The target was a bacterial cupin, a member of a protein family built around a small β-barrel.

Target sequence: MKATIKYFDKAQEYYFQEGCFITEVSNSSDDEGLSIVQARVEPGRTTAWHFLTESVERYVILEGCGEVELGKQEISRVKAGDVVIIPAGMLQRITNNGKQDLKFLAICSPRFKTESYREG

The site comprised a strand segment around Y14, Y15, F16 and Q17, the nearby F21, E24 and R45, and a C-terminal stretch from T114 to E119. It offered both aromatic surface and charged side chains.

The starting design was a 71-residue minibinder: QKVEFPEVTFENGIWEAKNLKLIKDDGSTINVPLIGETPEEIVKKALAVMKEFGFDPEKYADQLRKAFERN

Predicted complex (target, then binder):
């Protein structure tokens, strides 16, 4: 791996089927160990239940507040600065019941690959 | 409003539709990549997303199904 810069480009934002907007920051074969995206959940939205088969996923909350559910257990409230760490195979979803966008980094190790995504 | 139909692939046991694009009347776009276990599941998801964003799924359903049948 060589030193590199991955620039944030909101114009590349897309809507992913779990119900949030995703801007990929780093996810390529030049760094197999880790991927980083920004997720943006609009007010009033809950993402679909899902899990990743091969990656630990971390939400690093940047803006807003959310209610996260892991393994269909009780709701945990999170806010800017908090980190949610989600083992491979664990069902997850997050709700934005606030008035502003909920934004977080989703950091996967190893890097996210589409075939790892499963609906719950 | 306009819909660009996806390019569909089957890789690693999963179907992917990477290029579904919803183009609003003001020219802004929503890129909607989709995955599913079958082409029918992807079609269903595409139609639901179209409806969610105010596109008429009945205008595009047959064309969308035909696009997936080529793969």
């Amino acid at each position: 791996m060589k030193a590199t810069i991955k620039y944030f480009d909101k114009a590349q934002e897309y809507y992913f089927q779990e119900g949030c907007f995703i801007t990929e920051v780093s996810n390529s074969s030049d760094d197999e160990g880790l991927s980083i995206v920004q997720a943006r959940v609009e007010p009033g939205r809950t993402t679909a239940w899902h899990f990743l088969t091969e990656s630990v996923e971390r939400y690093v909350i940047l803006e807003g507040c959310g209610e996260v559910e892991l393994g269909k257990q009780e709701i945990s409230r999170v806010k800017a600065g908090d980190v949610v760490i989600i083992p491979a195979g664990m069902l997850q979803r997050i709700t934005n019941n606030g008035k502003q966008d909920l934004k977080f980094l989703a950091i996967c190790s190893p890097r996210f690959k589409t075939e790892s995504y499963r609906e719950g | 409003q306009k819909v660009e139909f996806p390019e569909v692939t089957f890789e690693n046991g999963i179907w992917e539709a990477k290029n579904l694009k919803l183009i609003k009347d003001d020219g802004s776009t929503i890129n909607v990549p989709l995955i599913g276990e079958t082409p029918e599941e992807i079609v269903k998801k595409a139609l639901a997303v179209m409806k969610e964003f105010g596109f008429d799924p009945e205008k595009y359903a047959d064309q969308l199904r035909k696009a997936f049948e080529r793969n």

The binder met the site mainly through strand 5 and helix 1, with strand 3 at the edge. Each step mutated the baseline, the best design up to that point. All structures and binding outcomes described here came from computation, and none was measured.

## Step 1: E37V and K45N

Binder E37, in a loop, had no steady target contact, while K45 on helix 1 formed a salt bridge with target E119. With E37V and K45N, predicted binding was improved, and both entered the baseline. V37 packed against target R118, and N45 lay against Q17 and hydrogen-bonded to E119. Binder E16 also gained a hydrogen bond to target T114, and I35 reached target F16. Better packing may have offset the lost salt bridge, but neither mutation could be credited separately.

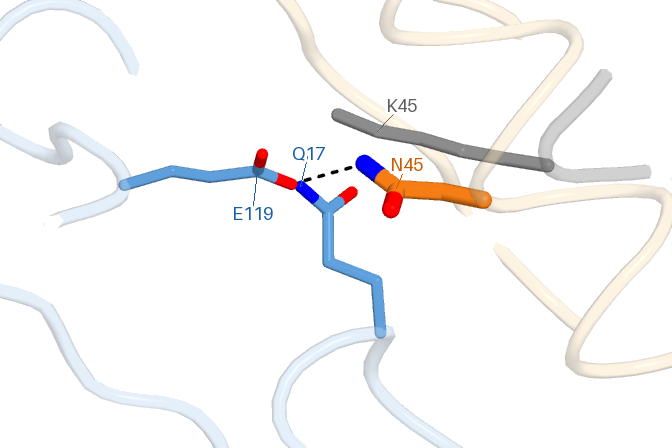
K45N beside target Q17 and E119, with the old side chain in gray, the new one in orange and target residues in blue. These views use one predicted model apiece and draw its polar contacts as dashes; some don't hold up in repeat predictions, and the text doesn't count them.

## Step 2: I14R

I14R replaced a strand 3 residue that packed against target E115. Predicted affinity was lower. The arginine hydrogen-bonded to the backbone of target T114, E115 and Y117, but it also came close to target R118. Repulsion between the positive charges may have outweighed the new bonds.

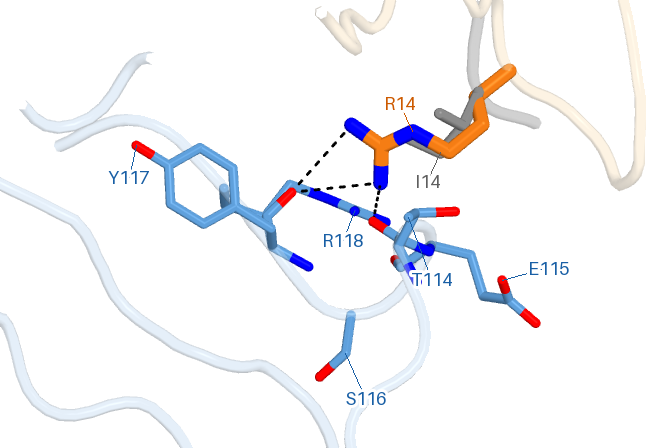
I14R with the target stretch from T114 to R118.

## Step 3: E16T and E52Q

Binder E16 on strand 3 packed against and hydrogen-bonded to target T114, and E52 on helix 1 formed a salt bridge with target R45. The combination of E16T and E52Q was inferior by the score. T16 scarcely reached T114, while Q52 hydrogen-bonded to target Y15 and rested against R45 without a charge to pair with it. Either the weaker contact or the missing salt bridge could have been responsible.

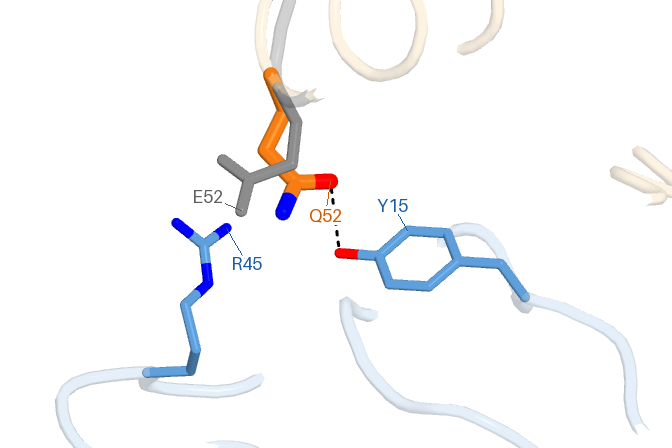
E52Q near target Y15 and R45.

## Step 4: E16R

E16R reversed the charge of the binder residue touching target T114. The result was a predicted loss. R16 kept a hydrogen bond to T114 and added a salt bridge with target E115, though it no longer packed on T114. These contacts did not clearly explain the loss.

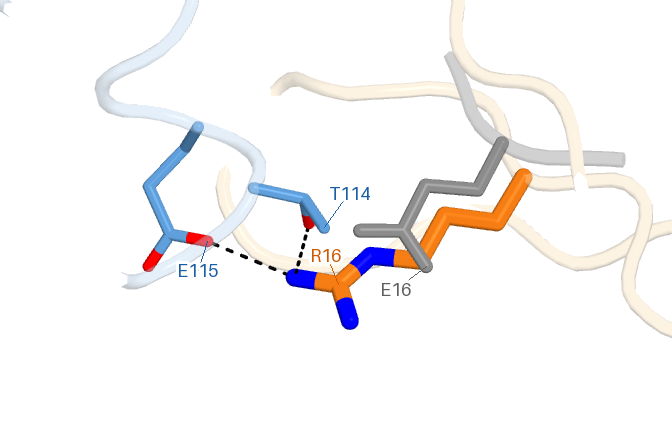
E16R beside target T114 and E115.

## Step 5: N31V and F53Q

Binder N31 on strand 5 shared a backbone hydrogen bond with target Y15, and F53 on helix 1 packed against target Y15 and F21. After N31V and F53Q, predicted binding was sharply reduced. No reliable pose emerged from which to read contacts. Replacing an aromatic ring with a polar amide plausibly undid the packing on Y15 and F21, although N31V may have contributed.

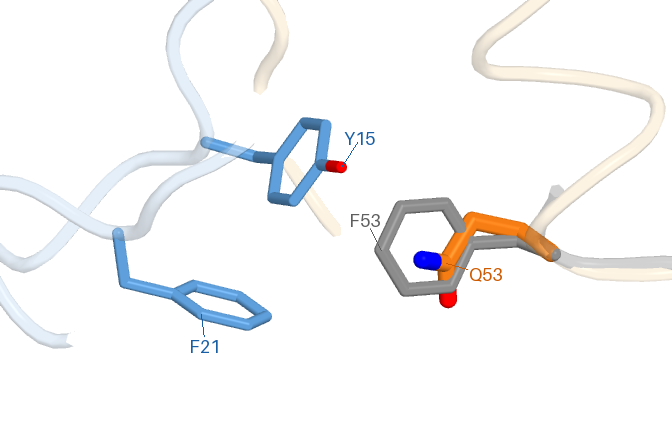
F53Q superimposed on the baseline pose, with target Y15 and F21.

## Step 6: E41N and V49A

E41N and V49A both altered helix 1, where E41 lay against the like-charged target E119 and V49 packed on target Y15. The variant was far inferior by the score, and its position on the target was uncertain. Alanine may have left Y15 poorly covered, but that effect could not be separated from the change at binder position 41.

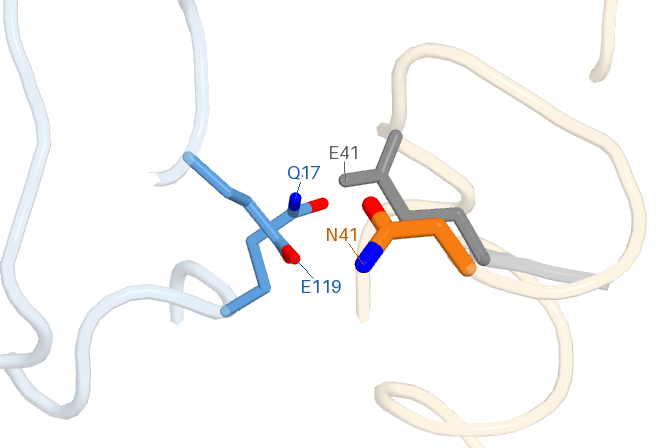
E41N superimposed on the baseline pose, with target Q17 and E119.

## Step 7: F53R

F53R alone replaced the binder ring that lay against target Y15 and F21. Predicted affinity was much lower, and again no dependable pose was found. Together with step 5, this suggested that the aromatic patch needed a hydrophobic partner and accommodated polar or charged groups poorly.

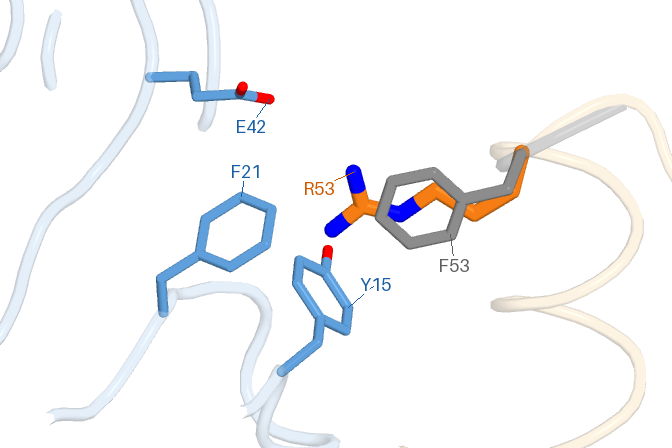
F53R superimposed on the baseline pose, with target Y15, F21 and E42.

## Step 8: P33R

Binder P33 on strand 5 packed against target Y14. P33R gave a predicted gain and joined the baseline. The arginine kept that packing, hydrogen-bonded to Y14, formed a salt bridge with target E24 and made a backbone hydrogen bond with target Y15. Proline has no amide hydrogen to donate, so the mutation probably helped both strand pairing and side-chain contact. The gain came even though binder E16 lost its hold on target T114.

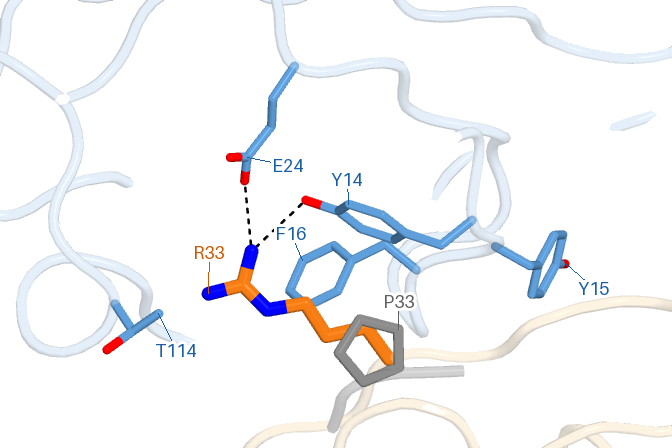
P33R with target Y14, Y15, F16 and E24.

## Step 9: E52F

E52F removed a helix 1 carboxylate that now both hydrogen-bonded to target Y15 and formed a salt bridge with target R45. A large predicted loss followed. The phenylalanine packed against R45 but could make neither polar interaction. As in step 3, packing on this arginine seemed a poor substitute for pairing with its charge.

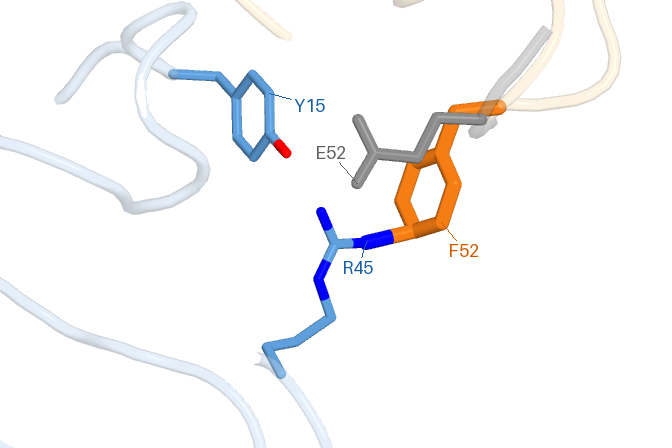
E52F near target Y15 and R45.

## Step 10: N31S

Binder N31 packed against target Y14 and paired with the backbone of Y15. With N31S, predicted binding was essentially unchanged, and the baseline stood. Serine gave up the packing but retained the backbone bond, while binder R33 gained contact with target F16. The main chain probably mattered more here than the asparagine side chain.

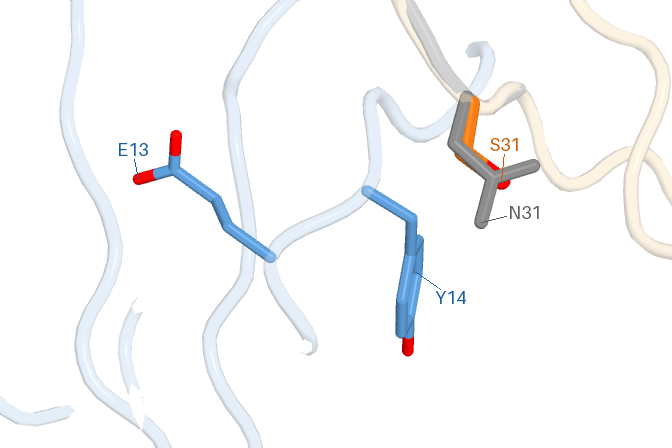
N31S beside target E13 and Y14.

## Step 11: R33L and I35Y

R33L and I35Y both changed strand 5. R33 engaged target Y14, Y15 and E24, while I35 packed against target F16, T114 and Y117 and made a backbone hydrogen bond to Q17. Predicted binding was greatly reduced. L33 preserved packing and strand pairing but lost the E24 salt bridge and the Y14 hydrogen bond. Y35 additionally reached target F112 and hydrogen-bonded to T114. The missing arginine interactions, the bulk of the tyrosine, or both may have been the cause.

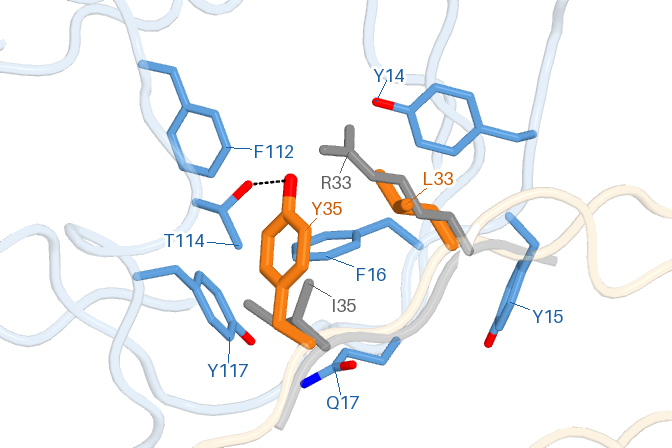
I35Y and R33L with target Y14 to Q17, F112, T114 and Y117.

## Step 12: E16Q, R33D and V49A

Binder E16 only grazed target T114, R33 bridged to E24 and bonded to Y14, and V49 packed on Y15. With E16Q, R33D and V49A, predicted affinity was lower. Q16 packed on T114, and A49 still touched Y15. D33 made backbone bonds with target Y15 and Q17 but lost the arginine's polar side-chain contacts, and binder E52 lost its hydrogen bond to Y15. An acid was probably ill suited to the neighbourhood of target E24, although its effect was not isolated.

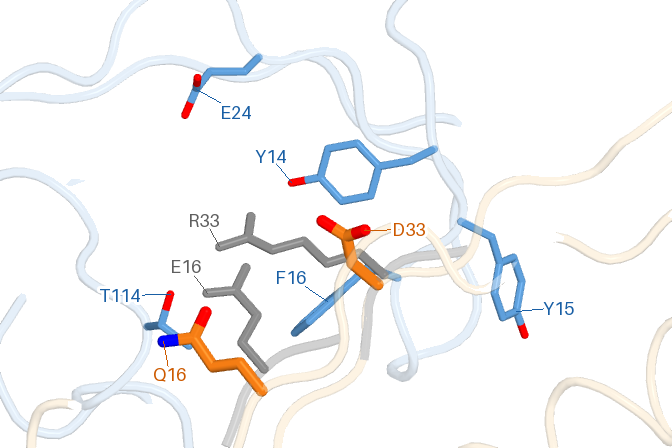
R33D and E16Q with target Y14, Y15, F16, E24 and T114.

## Step 13: N45R and E52D

On helix 1, N45 hydrogen-bonded to target E119, and E52 engaged target Y15 and R45. N45R with E52D left predicted binding about the same, and neither was retained. The binder's new arginine packed on target Q17 and formed a salt bridge with E119. The shorter D52 kept the bridge to target R45 but lost the bond to Y15. The mutations may have offset each other, or each may have mattered little.

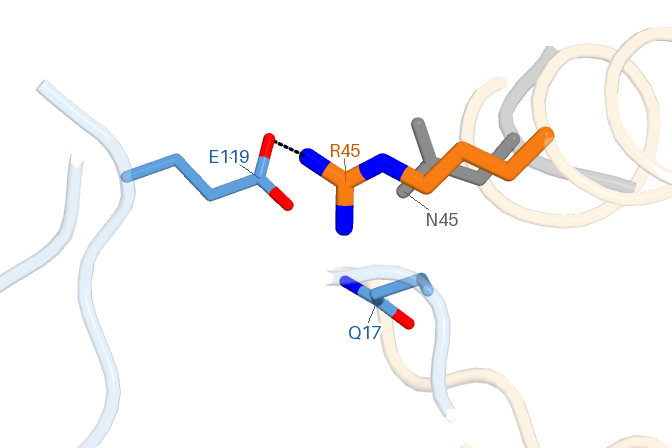
N45R beside target Q17 and E119.

## Step 14: E16H

E16H changed the strand 3 residue that only brushed target T114. The variant was level with the baseline by the score and was not kept. Histidine packed against T114, while binder R33 lost its hydrogen bond to target Y14. Closer contact at this edge of the site apparently brought no net benefit.

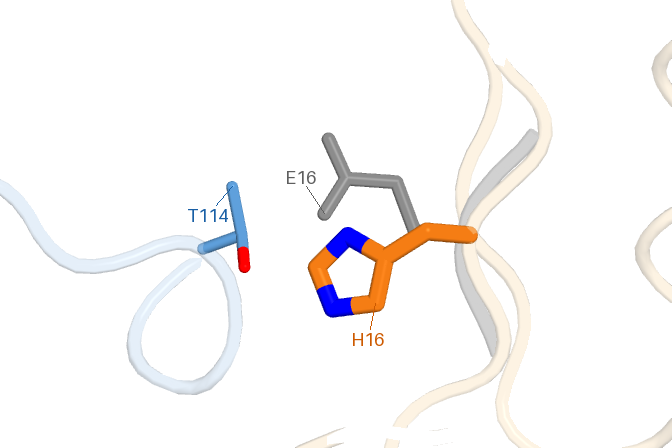
E16H next to target T114.

## Step 15: K18R and N45K

Binder K18 on strand 3 had no persistent target contact, and N45 hydrogen-bonded to target E119. K18R with N45K was superior by the score and became the baseline. R18 likewise made no steady contact. The restored K45 packed against target Q17 and re-formed the E119 salt bridge, while binder R33 gained packing on F16 and L34 on Q17. Lysine was the more obvious contributor, but it was not tested alone, and the similar contacts of arginine in step 13 had accompanied no predicted gain.

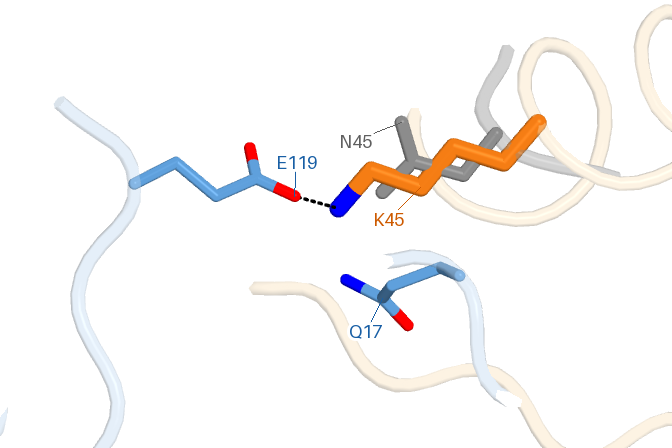
N45K beside target Q17 and E119.

## Step 16: I14P, R33P and L34F

Binder I14 packed on target E115, R33 engaged Y14, Y15, F16 and E24, and L34 lay against Q17. Introducing I14P, R33P and L34F produced a large predicted loss. The pose shifted, leaving both prolines against target Y14 and F34 hardly in contact with Q17. Position 33 lost its salt bridge and hydrogen bonds, and binder I35 came away from target Y117. Prolines in strands 3 and 5 probably disrupted the backbone pairing that aligned the binder.

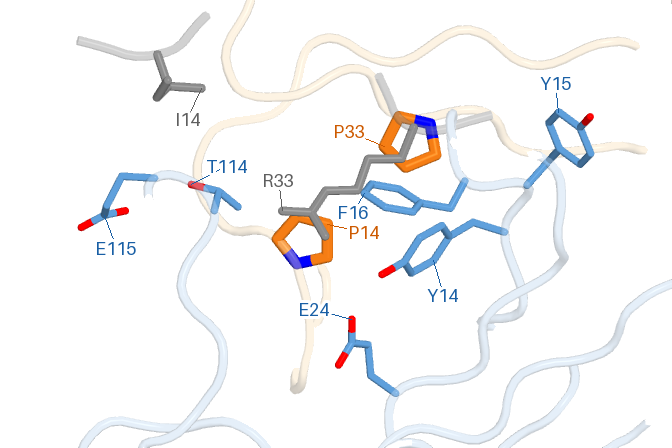
R33P and I14P with target Y14, Y15, F16, E24, T114 and E115.

## Step 17: I35L and A61R

Binder I35 packed against target F16, T114 and Y117, with a backbone bond to Q17, whereas A61 on helix 2 had no steady contact. Predicted binding was effectively unchanged by I35L and A61R, so neither was adopted. Leucine reproduced the isoleucine's contacts, and R61 did not engage the target. The pocket appeared to accept either aliphatic shape.

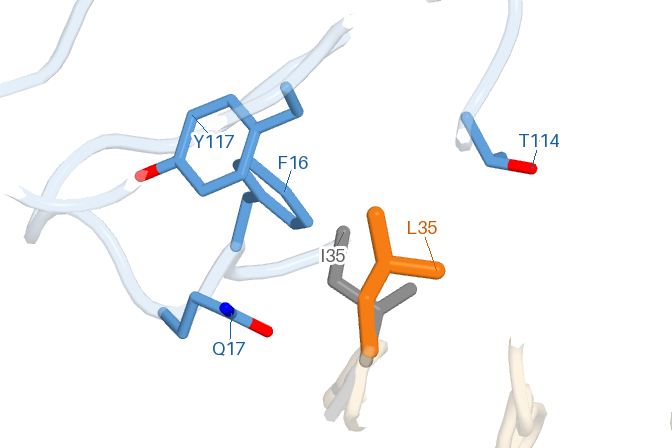
I35L among target F16, Q17, T114 and Y117.

## Step 18: V37F

V37F enlarged a binder loop residue that no longer made steady contact with the target. Predicted affinity stayed about the same, and the baseline was kept. The ring packed against target R118, a chemically reasonable partner, but this contact alone evidently added little.

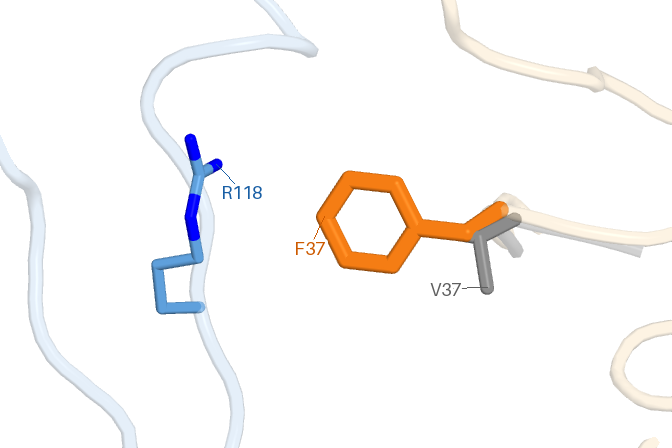
V37F beside target R118.

## Step 19: I35L, V37F and I42V

I35L and V37F were combined with I42V on helix 1. Of the old residues, only I35 steadily touched the target, at F16, Q17, T114 and Y117. Predicted affinity was higher, and all three mutations were kept. L35 preserved those contacts, F37 packed on target R118, and V42 made no steady contact. Binder N12 also gained packing on target E115, and I14 on T114. Since I35L and V37F had each appeared in a neutral variant, the gain may have come from their combination or from I42V subtly resettling the binder.

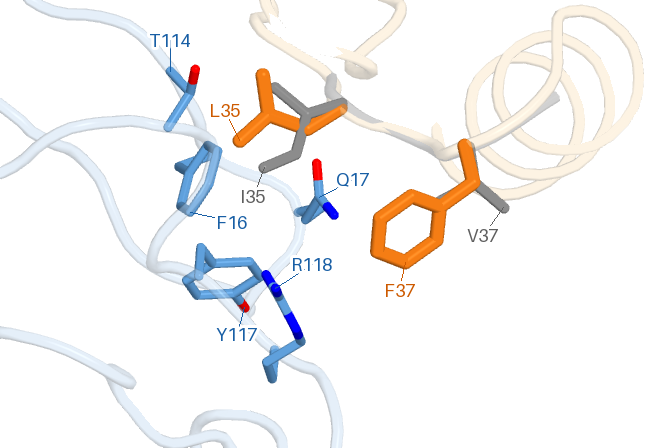
I35L and V37F with target F16, Q17, T114, Y117 and R118.

## The resulting design and the target's preferences

The design from step 19 was the best overall, far superior to the start by the score, and its interface was predicted with confidence. It carried K18R, P33R, I35L, E37F and I42V, with position 45 back at lysine.

Final sequence: QKVEFPEVTFENGIWEARNLKLIKDDGSTINVRLLGFTPEEVVKKALAVMKEFGFDPEKYADQLRKAFERN

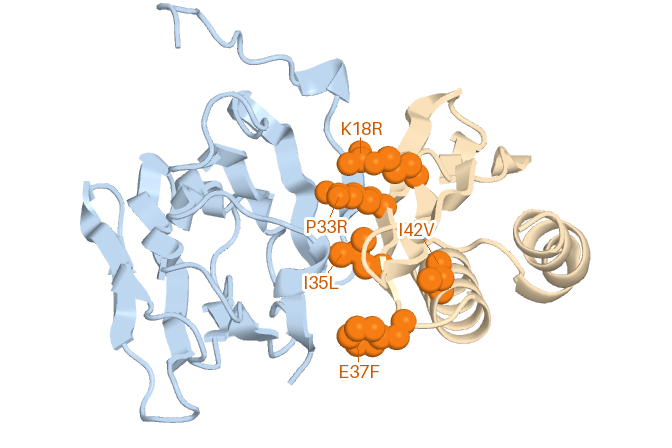
The final complex, with the target in pale blue, the binder in pale orange and side chains that differ from the start as orange spheres.

The predictions favored a binder strand paired with the target backbone at Y15 and Q17, through binder positions 31, 33 and 35. Position 31 accepted asparagine or serine. Arginine served best at 33, where it could lie along target Y14 and reach E24, and an aliphatic side chain suited 35, against target F16, T114 and Y117.

On helix 1, the predictions favored phenylalanine at 53 and valine at 49 over target Y15, although the valine was never changed alone. They also favored an acid at 52 facing target R45. Lysine at 45 complemented target E119, with less clear evidence that it was required. At the edge, the best design placed isoleucine at 14 against target T114 and E115, and phenylalanine at 37 against R118.

The changes to avoid, according to the predictions, were polar or charged residues at binder position 53, loss of the negative charge at 52, arginine at 14 or 16, and proline at 33. Additional contacts did not reliably improve predicted binding, and the best design kept strand pairing, hydrophobic cover of target Y15 and complementary charges together.